# Designing a minibinder for a DUF2158 protein

The target is a DUF2158 domain-containing protein from Beijerinckiaceae.

Target sequence: MSFEAGDIVQLKSGGPAMTVSGSSAEGIHCLWFAEISGEVKSAVIPPICLELIVLDDDEDLDDEEIEDDEPLPISSGRRRRQ

Starting binder sequence: SNNNLPESPKEVIKHVGRNAKKMIKEIKKAKSIKEMKRIVKKYVKKLELEKKQVKPYLRKLYTHLIRLLKAIGYRKIKKALNQ

The two are predicted to dock like this:
Amino acid sequence: MSFEAGDIVQLKSGGPAMTVSGSSAEGIHCLWFAEISGEVKSAVIPPICLELIVLDDDEDLDDEEIEDDEPLPISSGRRRRQ
Amino acid sequence: SNNNLPESPKEVIKHVGRNAKKMIKEIKKAKSIKEMKRIVKKYVKKLELEKKQVKPYLRKLYTHLIRLLKAIGYRKIKKALNQ
Repeated sequence: MSFEAGDIVQLKSGGPAMTVSGSSAEGIHCLWFAEISGEVKSAVIPPICLELIVLDDDEDLDDEEIEDDEPLPISSGRRRRQ
Repeated sequence: SNNNLPESPKEVIKHVGRNAKKMIKEIKKAKSIKEMKRIVKKYVKKLELEKKQVKPYLRKLYTHLIRLLKAIGYRKIKKALNQ
């Protein structure tokens, strides 16, 4: 059992991103949204069928803001960089 | 408009599901990867602000569902990049 509540996972065979709500002797309890309806779905899935989805792409969202927000303020003359 | 924040776990799940549906529809209309990223950030920020206002026992569920919504958005972006 290598999955914890809050982890984002998918089936190794493909399928939607799911969040782990917990685990039991029967497997990992997963929730996801049906894309078209927005309905929540749930299933109990054996851990060997799951893989983590890594959210490294958060840095791309922050990078977009950071790069666009880094146009200089006027920093010549006052303290900017000192 | 945020006077009707969800007050139960079932209501939170339905609310976030509706937001995920709306986010996906907006992403499908987006004309650039940068626009897709802004759409995901918009929905994440909306839900993060709501999380601060809901009853404390709902906040962990919001956190999990916001992470799920981010993952949904990032996967759409990755598919677009692999076009």

All structures and mutation effects described here came from computation, and none was measured in an experiment.

## Positions on helices 3 and 1

The first trial was R59H, in the binder's helix 3, where the arginine had no lasting contact with the target. The variant's predicted affinity increased, and it became the current lead. H59 made no lasting contact either, although the binder's R75 gained a hydrogen bond to the target's Q10. Any benefit was probably indirect, since the contacts at position 59 do not explain it.

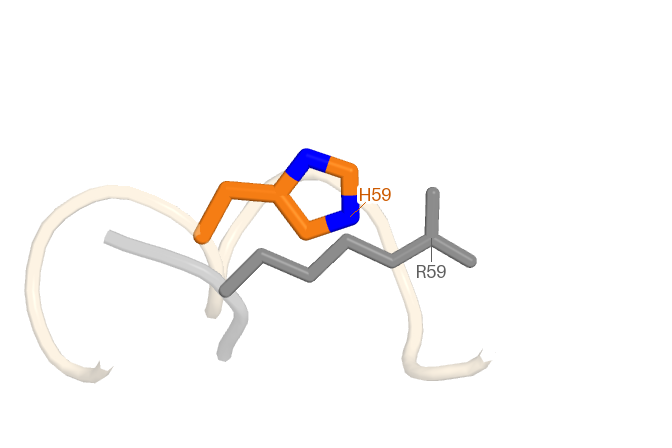
R59H, with no target residue near enough to draw; in the close-ups, the old side chain is gray, the new one orange and target residues blue. Each close-up shows one of several predicted models, with close polar atoms joined by dashes; the text goes by what most predictions agree on, which may be fewer bonds.

G17A changed a helix 1 glycine that only grazed the target's F33 and G38. The predicted binding outlook was positive, and the mutation joined the current lead. The new methyl group rested against F33, and the binder's I13 reached the target's L31, though binder residues K21 and L65 each gave up some contact. Alanine probably filled a small gap beside the aromatic ring, and it also favors a helix more than glycine does.

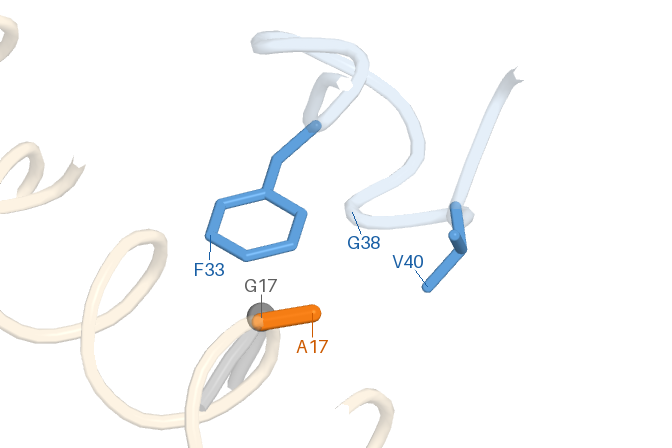
G17A beside the target's F33, G38 and V40.

One helical turn away, I13K replaced an isoleucine lying against the target's strand residues L31 and V40. In this binder, the mutation reduced predicted binding and was dropped. Lysine kept V40 but lost L31, and the binder shifted, separating its V16 from the target's F33 and its K28 from the target's E35. A flexible, charged side chain seems a poor substitute for isoleucine on this hydrophobic patch.

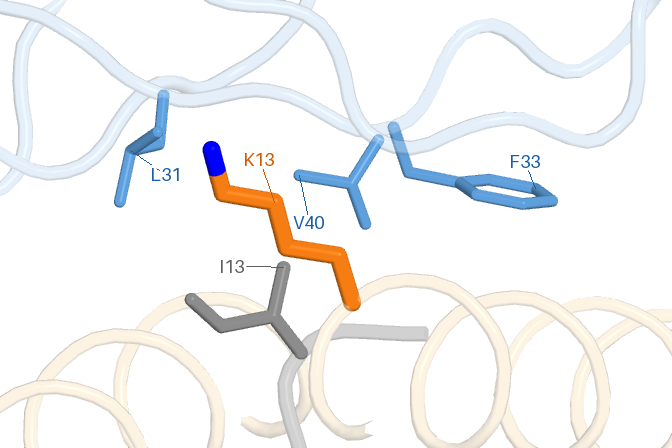
I13K with the target's L31, F33 and V40.

## The acidic stretch and the strand surface

Y74E altered a helix 3 tyrosine that touched E59, in the target's long acidic stretch. With this mutation, the binder was expected to bind far less strongly, so the current lead stayed as it was. E74 formed a hydrogen bond to the backbone of the target's D56, but also sat close to that residue's negative charge. Repulsion, along with the loss of the aromatic ring, probably outweighed the new bond.

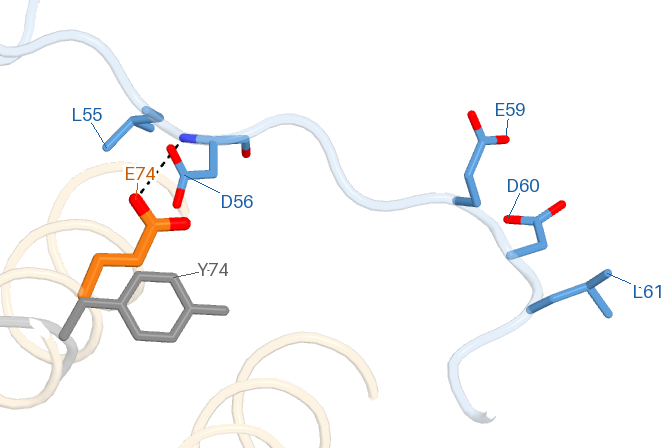
Y74E near the target's L55, D56, E59, D60 and L61.

The next trial combined I13K, K28R and K78R. In the current lead, I13 touched the target's L31 and V40, K28 formed a salt bridge with its E35, and K78 had no regular partner. Once these mutations were introduced, the design became a weaker binder in the model and was set aside. R78 gained a salt bridge to the target's D56, but R28 had no partner and K13 again lost L31. The binder shifted much as it had with I13K alone, which suggests that the arginines could not make up for that mutation.

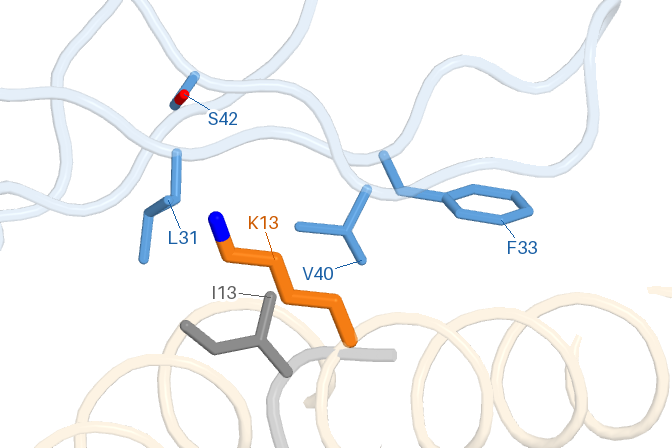
I13K, from the triple variant, with the target's L31, F33, V40 and S42.

K21R, L68E and K76S were tried together. K21 touched the target's S37, K76 paired with its E35, and L68 nestled among its I8, A17, M18, T19 and F33. Against the target, the variant was predicted to perform far worse than the current lead, and it was discarded. The model could not place it reliably, so no new contacts could be read. Burying a charge at the largely hydrophobic site of L68 is a plausible cause, but none of these mutations was tested alone.

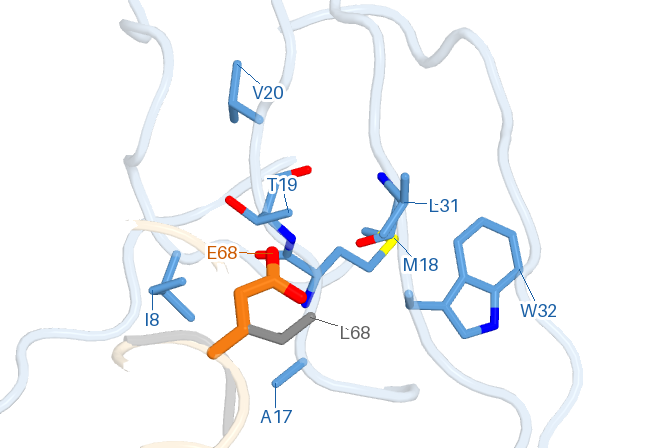
L68E laid onto the earlier design's pose, among the target's I8, A17, M18, T19, V20, L31 and W32.

Another trial brought together K37N, L65Y and R75Y. K37, on helix 2, had no consistent contact, and L65 only brushed the target's T19, L31 and F33. R75 was much busier, hydrogen bonding to the target's Q10 and G15 backbone while lying along its A17 and I53. The variant's predicted affinity decreased sharply, and none of the mutations was kept. Its binding position was also uncertain. Tyrosine may have failed to replace the arginine's bonds or caused crowding at position 65, but this trial could not separate those effects.

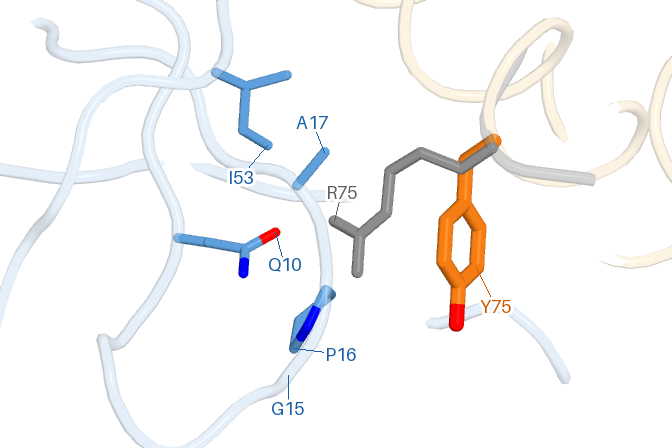
R75Y laid onto the earlier design's pose, near the target's Q10, G15, P16, A17 and I53.

A71E changed a helix 3 alanine that sat against the target's L55. Here the computed binding outlook was strongly negative, and alanine stayed. No dependable model of the complex emerged. The site is bordered by hydrophobic target residues, so a longer, charged side chain probably lacked both room and a suitable partner.

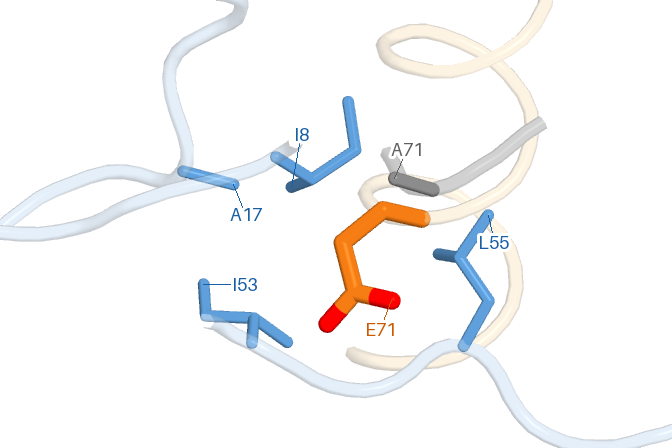
A71E beside the target's I8, A17, I53 and L55.

## Contacts along each of the helices

I13V trimmed one carbon from the isoleucine that touched the target's L31 and V40. In this binder, that small change greatly reduced predicted binding, and it was rejected. Valine still met V40 but no longer reached L31, just as lysine had failed to. Elsewhere, the binder's K41 lost a salt bridge to the target's E65. Hydrophobicity alone is apparently not enough at position 13, where the side chain also seems to need isoleucine's reach.

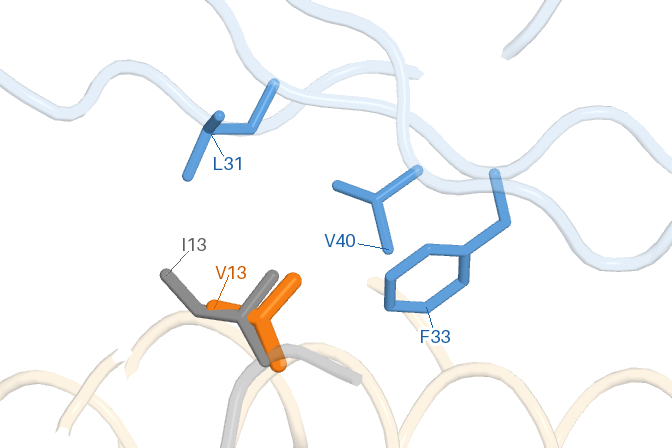
I13V with the target's L31, F33 and V40.

K41R tested that helix 2 lysine, which was paired with the target's E65 in the current lead. The mutated binder was expected to bind about as strongly, and the change was not adopted. Arginine leaned against the target's L61 instead of forming the salt bridge. Either the two contacts were of similar value, or this pairing with the probably flexible acidic stretch contributed little.

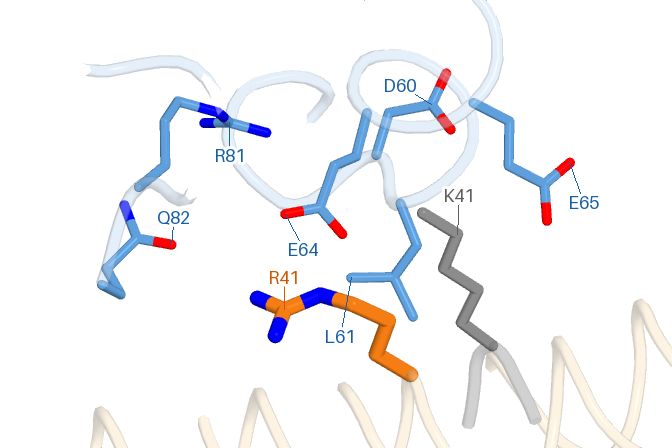
K41R near the target's D60, L61, E64, E65, R81 and Q82.

R67L replaced a helix 3 arginine that hydrogen bonded to the backbone of the target's G6 and lay against its I8. Once leucine was introduced, the design became a much weaker binder in the prediction, so arginine was retained. L67 still touched I8, but its side chain cannot donate a hydrogen bond. The binder moved, and although its H64 took up a bond to G6, its V16 left the target's F33 and its K28 left E35. R67 probably helps hold the whole binder in register.

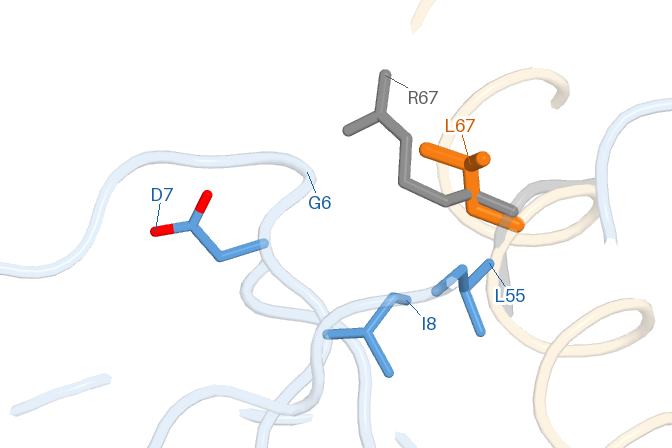
R67L beside the target's G6, D7, I8 and L55.

R75E reversed the charge of the arginine that bonded to the target's Q10 and G15 and touched its A17 and I53. Against the target, this variant performed far worse than the current lead in the model, and it went no further. Glutamate held none of those contacts, and the binder's I13 also lost the target's L31. Being shorter and unable to donate hydrogen bonds, glutamate probably could not engage the site, and its charge is a poor match for such an acidic target.

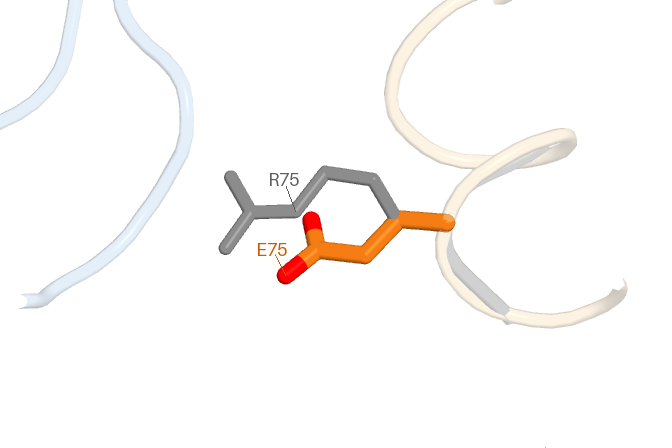
R75E, with the old binder laid onto the new pose and no target residue near enough to draw.

## Around the target's E35 loop, L55 and Q10

K21Y, K28R and K45R came as a set. On helix 1, K21 touched the target's S37 and K28 paired with its E35, while K45 on helix 2 had no persistent contact. The variant's predicted affinity increased, and all three mutations entered the current lead. Y21 covered the target's G38 as well as S37, R28 kept the salt bridge, and R45 remained unengaged. A flat ring may sit well over the backbone that glycine leaves exposed, but the gain cannot be assigned to any one mutation.

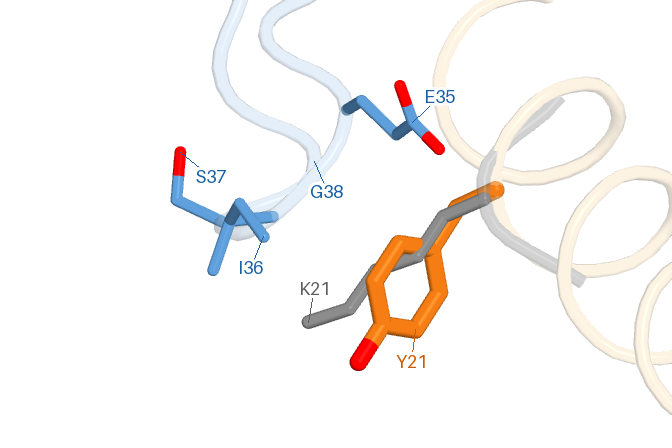
K21Y beside the target's E35, I36, S37 and G38.

A71G removed the methyl group that rested against the target's L55. Its predicted binding outlook was very unfavorable, and the current lead was unchanged. As with glutamate at this position, the model found no trustworthy placement for the binder. Glycine probably left a gap and loosened helix 3, suggesting that this site can be underfilled as well as overfilled.

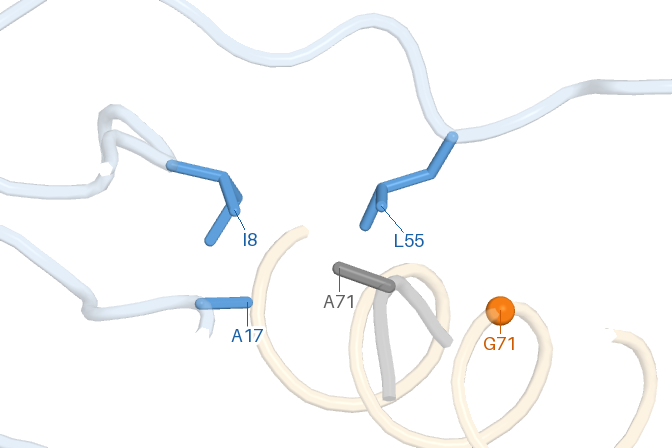
A71G with the target's I8, A17 and L55.

A17E replaced the binder's helix 1 alanine, which sat against the target's F33. In this binder, the mutation cut predicted binding severely and was not carried forward. Glutamate touched F33, E39 and V40 on the target and hydrogen bonded to the V40 backbone. However, the binder shifted, and its I13, V16 and Y21 lost the target's L31, F33 and S37, respectively. The larger side chain seems to have gained contacts at its neighbors' expense, in a space better suited to a methyl group.

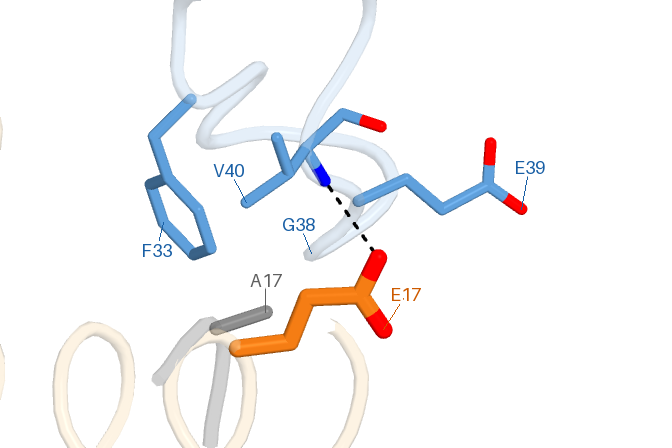
A17E, with the old binder laid onto the new pose, near the target's F33, G38, E39 and V40.

R75W put a large aromatic ring in place of the arginine that engaged the target's Q10, G15, A17 and I53. With tryptophan there, the binder was expected to bind far less strongly, so R75 stayed. W75 touched only Q10 and made neither hydrogen bond, and the binder's I13 again lost the target's L31. Together with the glutamate result, this suggests that the site needs arginine's long, flexible chain and hydrogen-bonding tip, which bulk cannot replace.

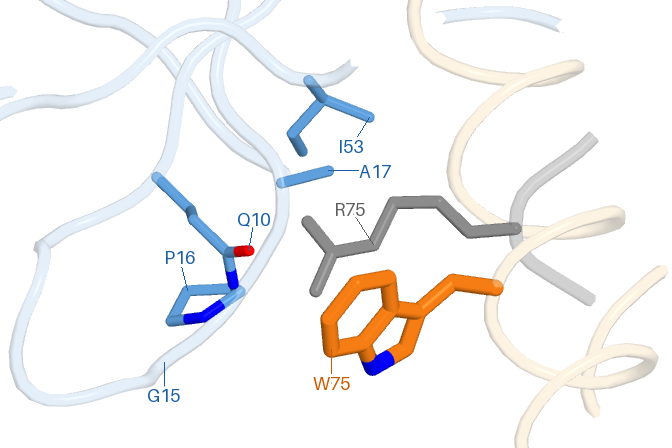
R75W beside the target's Q10, G15, P16, A17 and I53.

A71Q tried a longer, uncharged side chain in place of the alanine facing the target's L55. Once it was introduced, the design was modelled as a much weaker binder and was passed over. Glutamine touched the target's I8 as well as L55, but the binder's R75 lost I53 and its I13 lost L31. Charge was therefore probably not the only problem with A71E. Of the residues tried here, only alanine appeared to fit.

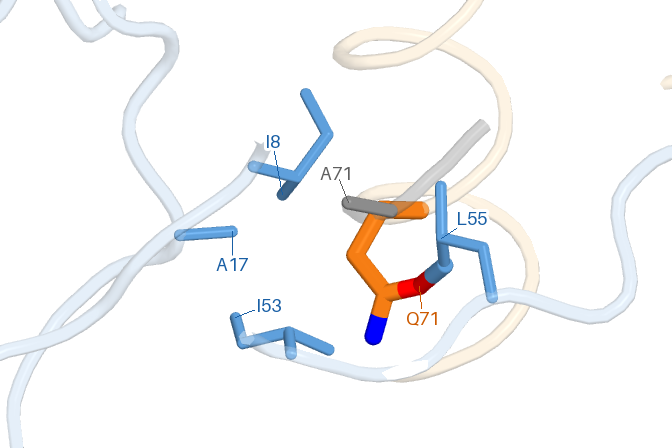
A71Q among the target's I8, A17, I53 and L55.

R28N changed the helix 1 arginine that formed a salt bridge with the target's E35. Against the target, the variant was predicted to perform on par with the current lead, which kept its arginine. N28 only skimmed E35, while the binder's Y74 picked up a contact with the target's D57. The salt bridge seems dispensable, perhaps because the binder's K76 also pairs with E35.

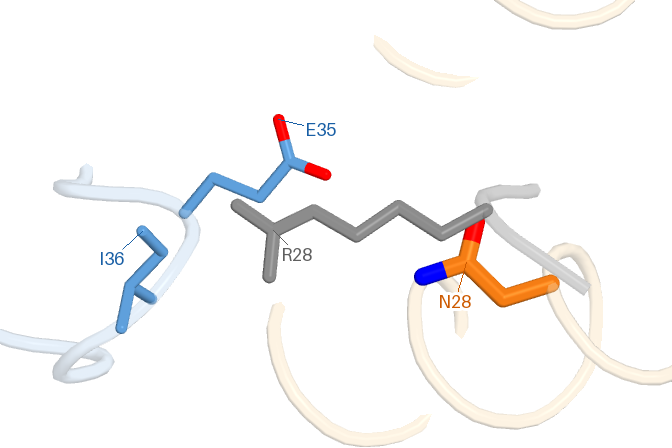
R28N near the target's E35 and I36.

## What this target wants from a binder

The best design carried R59H, G17A, K21Y, K28R and K45R. It was predicted to bind far better than the starting design, and its interface was modelled with confidence.

Final binder sequence: SNNNLPESPKEVIKHVARNAYKMIKEIRKAKSIKEMKRIVKKYVRKLELEKKQVKPYLHKLYTHLIRLLKAIGYRKIKKALNQ

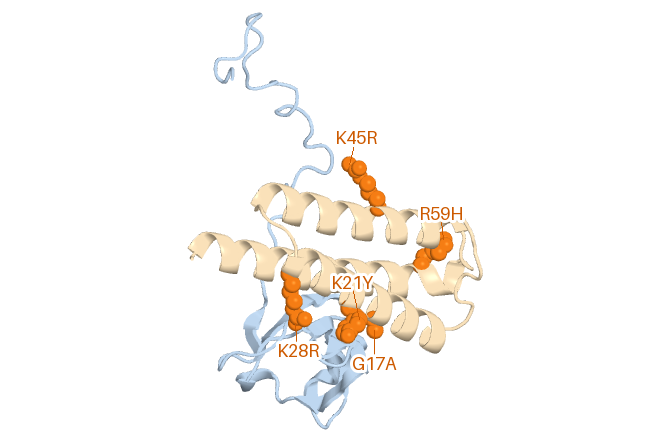
The final complex, with the target in pale blue, the binder in pale orange and side chains that differ from the start as orange spheres.

The predictions favor a closely fitted hydrophobic surface on binder helices 1 and 3. On helix 1, I13 spans the target's L31 and V40, while V16, A17 and A20 gather around its F33. On helix 3, L68 fills the patch between the target's I8 and F33, and A71 meets its L55. Binder positions 17 and 71 did best with alanine, with both glycine and larger polar residues faring worse.

They also favor arginine at binder positions 67 and 75, hydrogen bonding to the target's G6, Q10 and G15 while covering nearby hydrophobic residues. Y21, over the target's S37 and G38, belongs to the favored design, though its separate contribution is unknown. The salt bridges from binder positions 28 and 41 appear more negotiable.

The models argue against shortening or charging position 13, replacing either anchoring arginine, and putting glutamate in tight hydrophobic sites or beside the target's acidic stretch. For this target, they favor preserving the fit of both helices over adding a contact that disturbs it.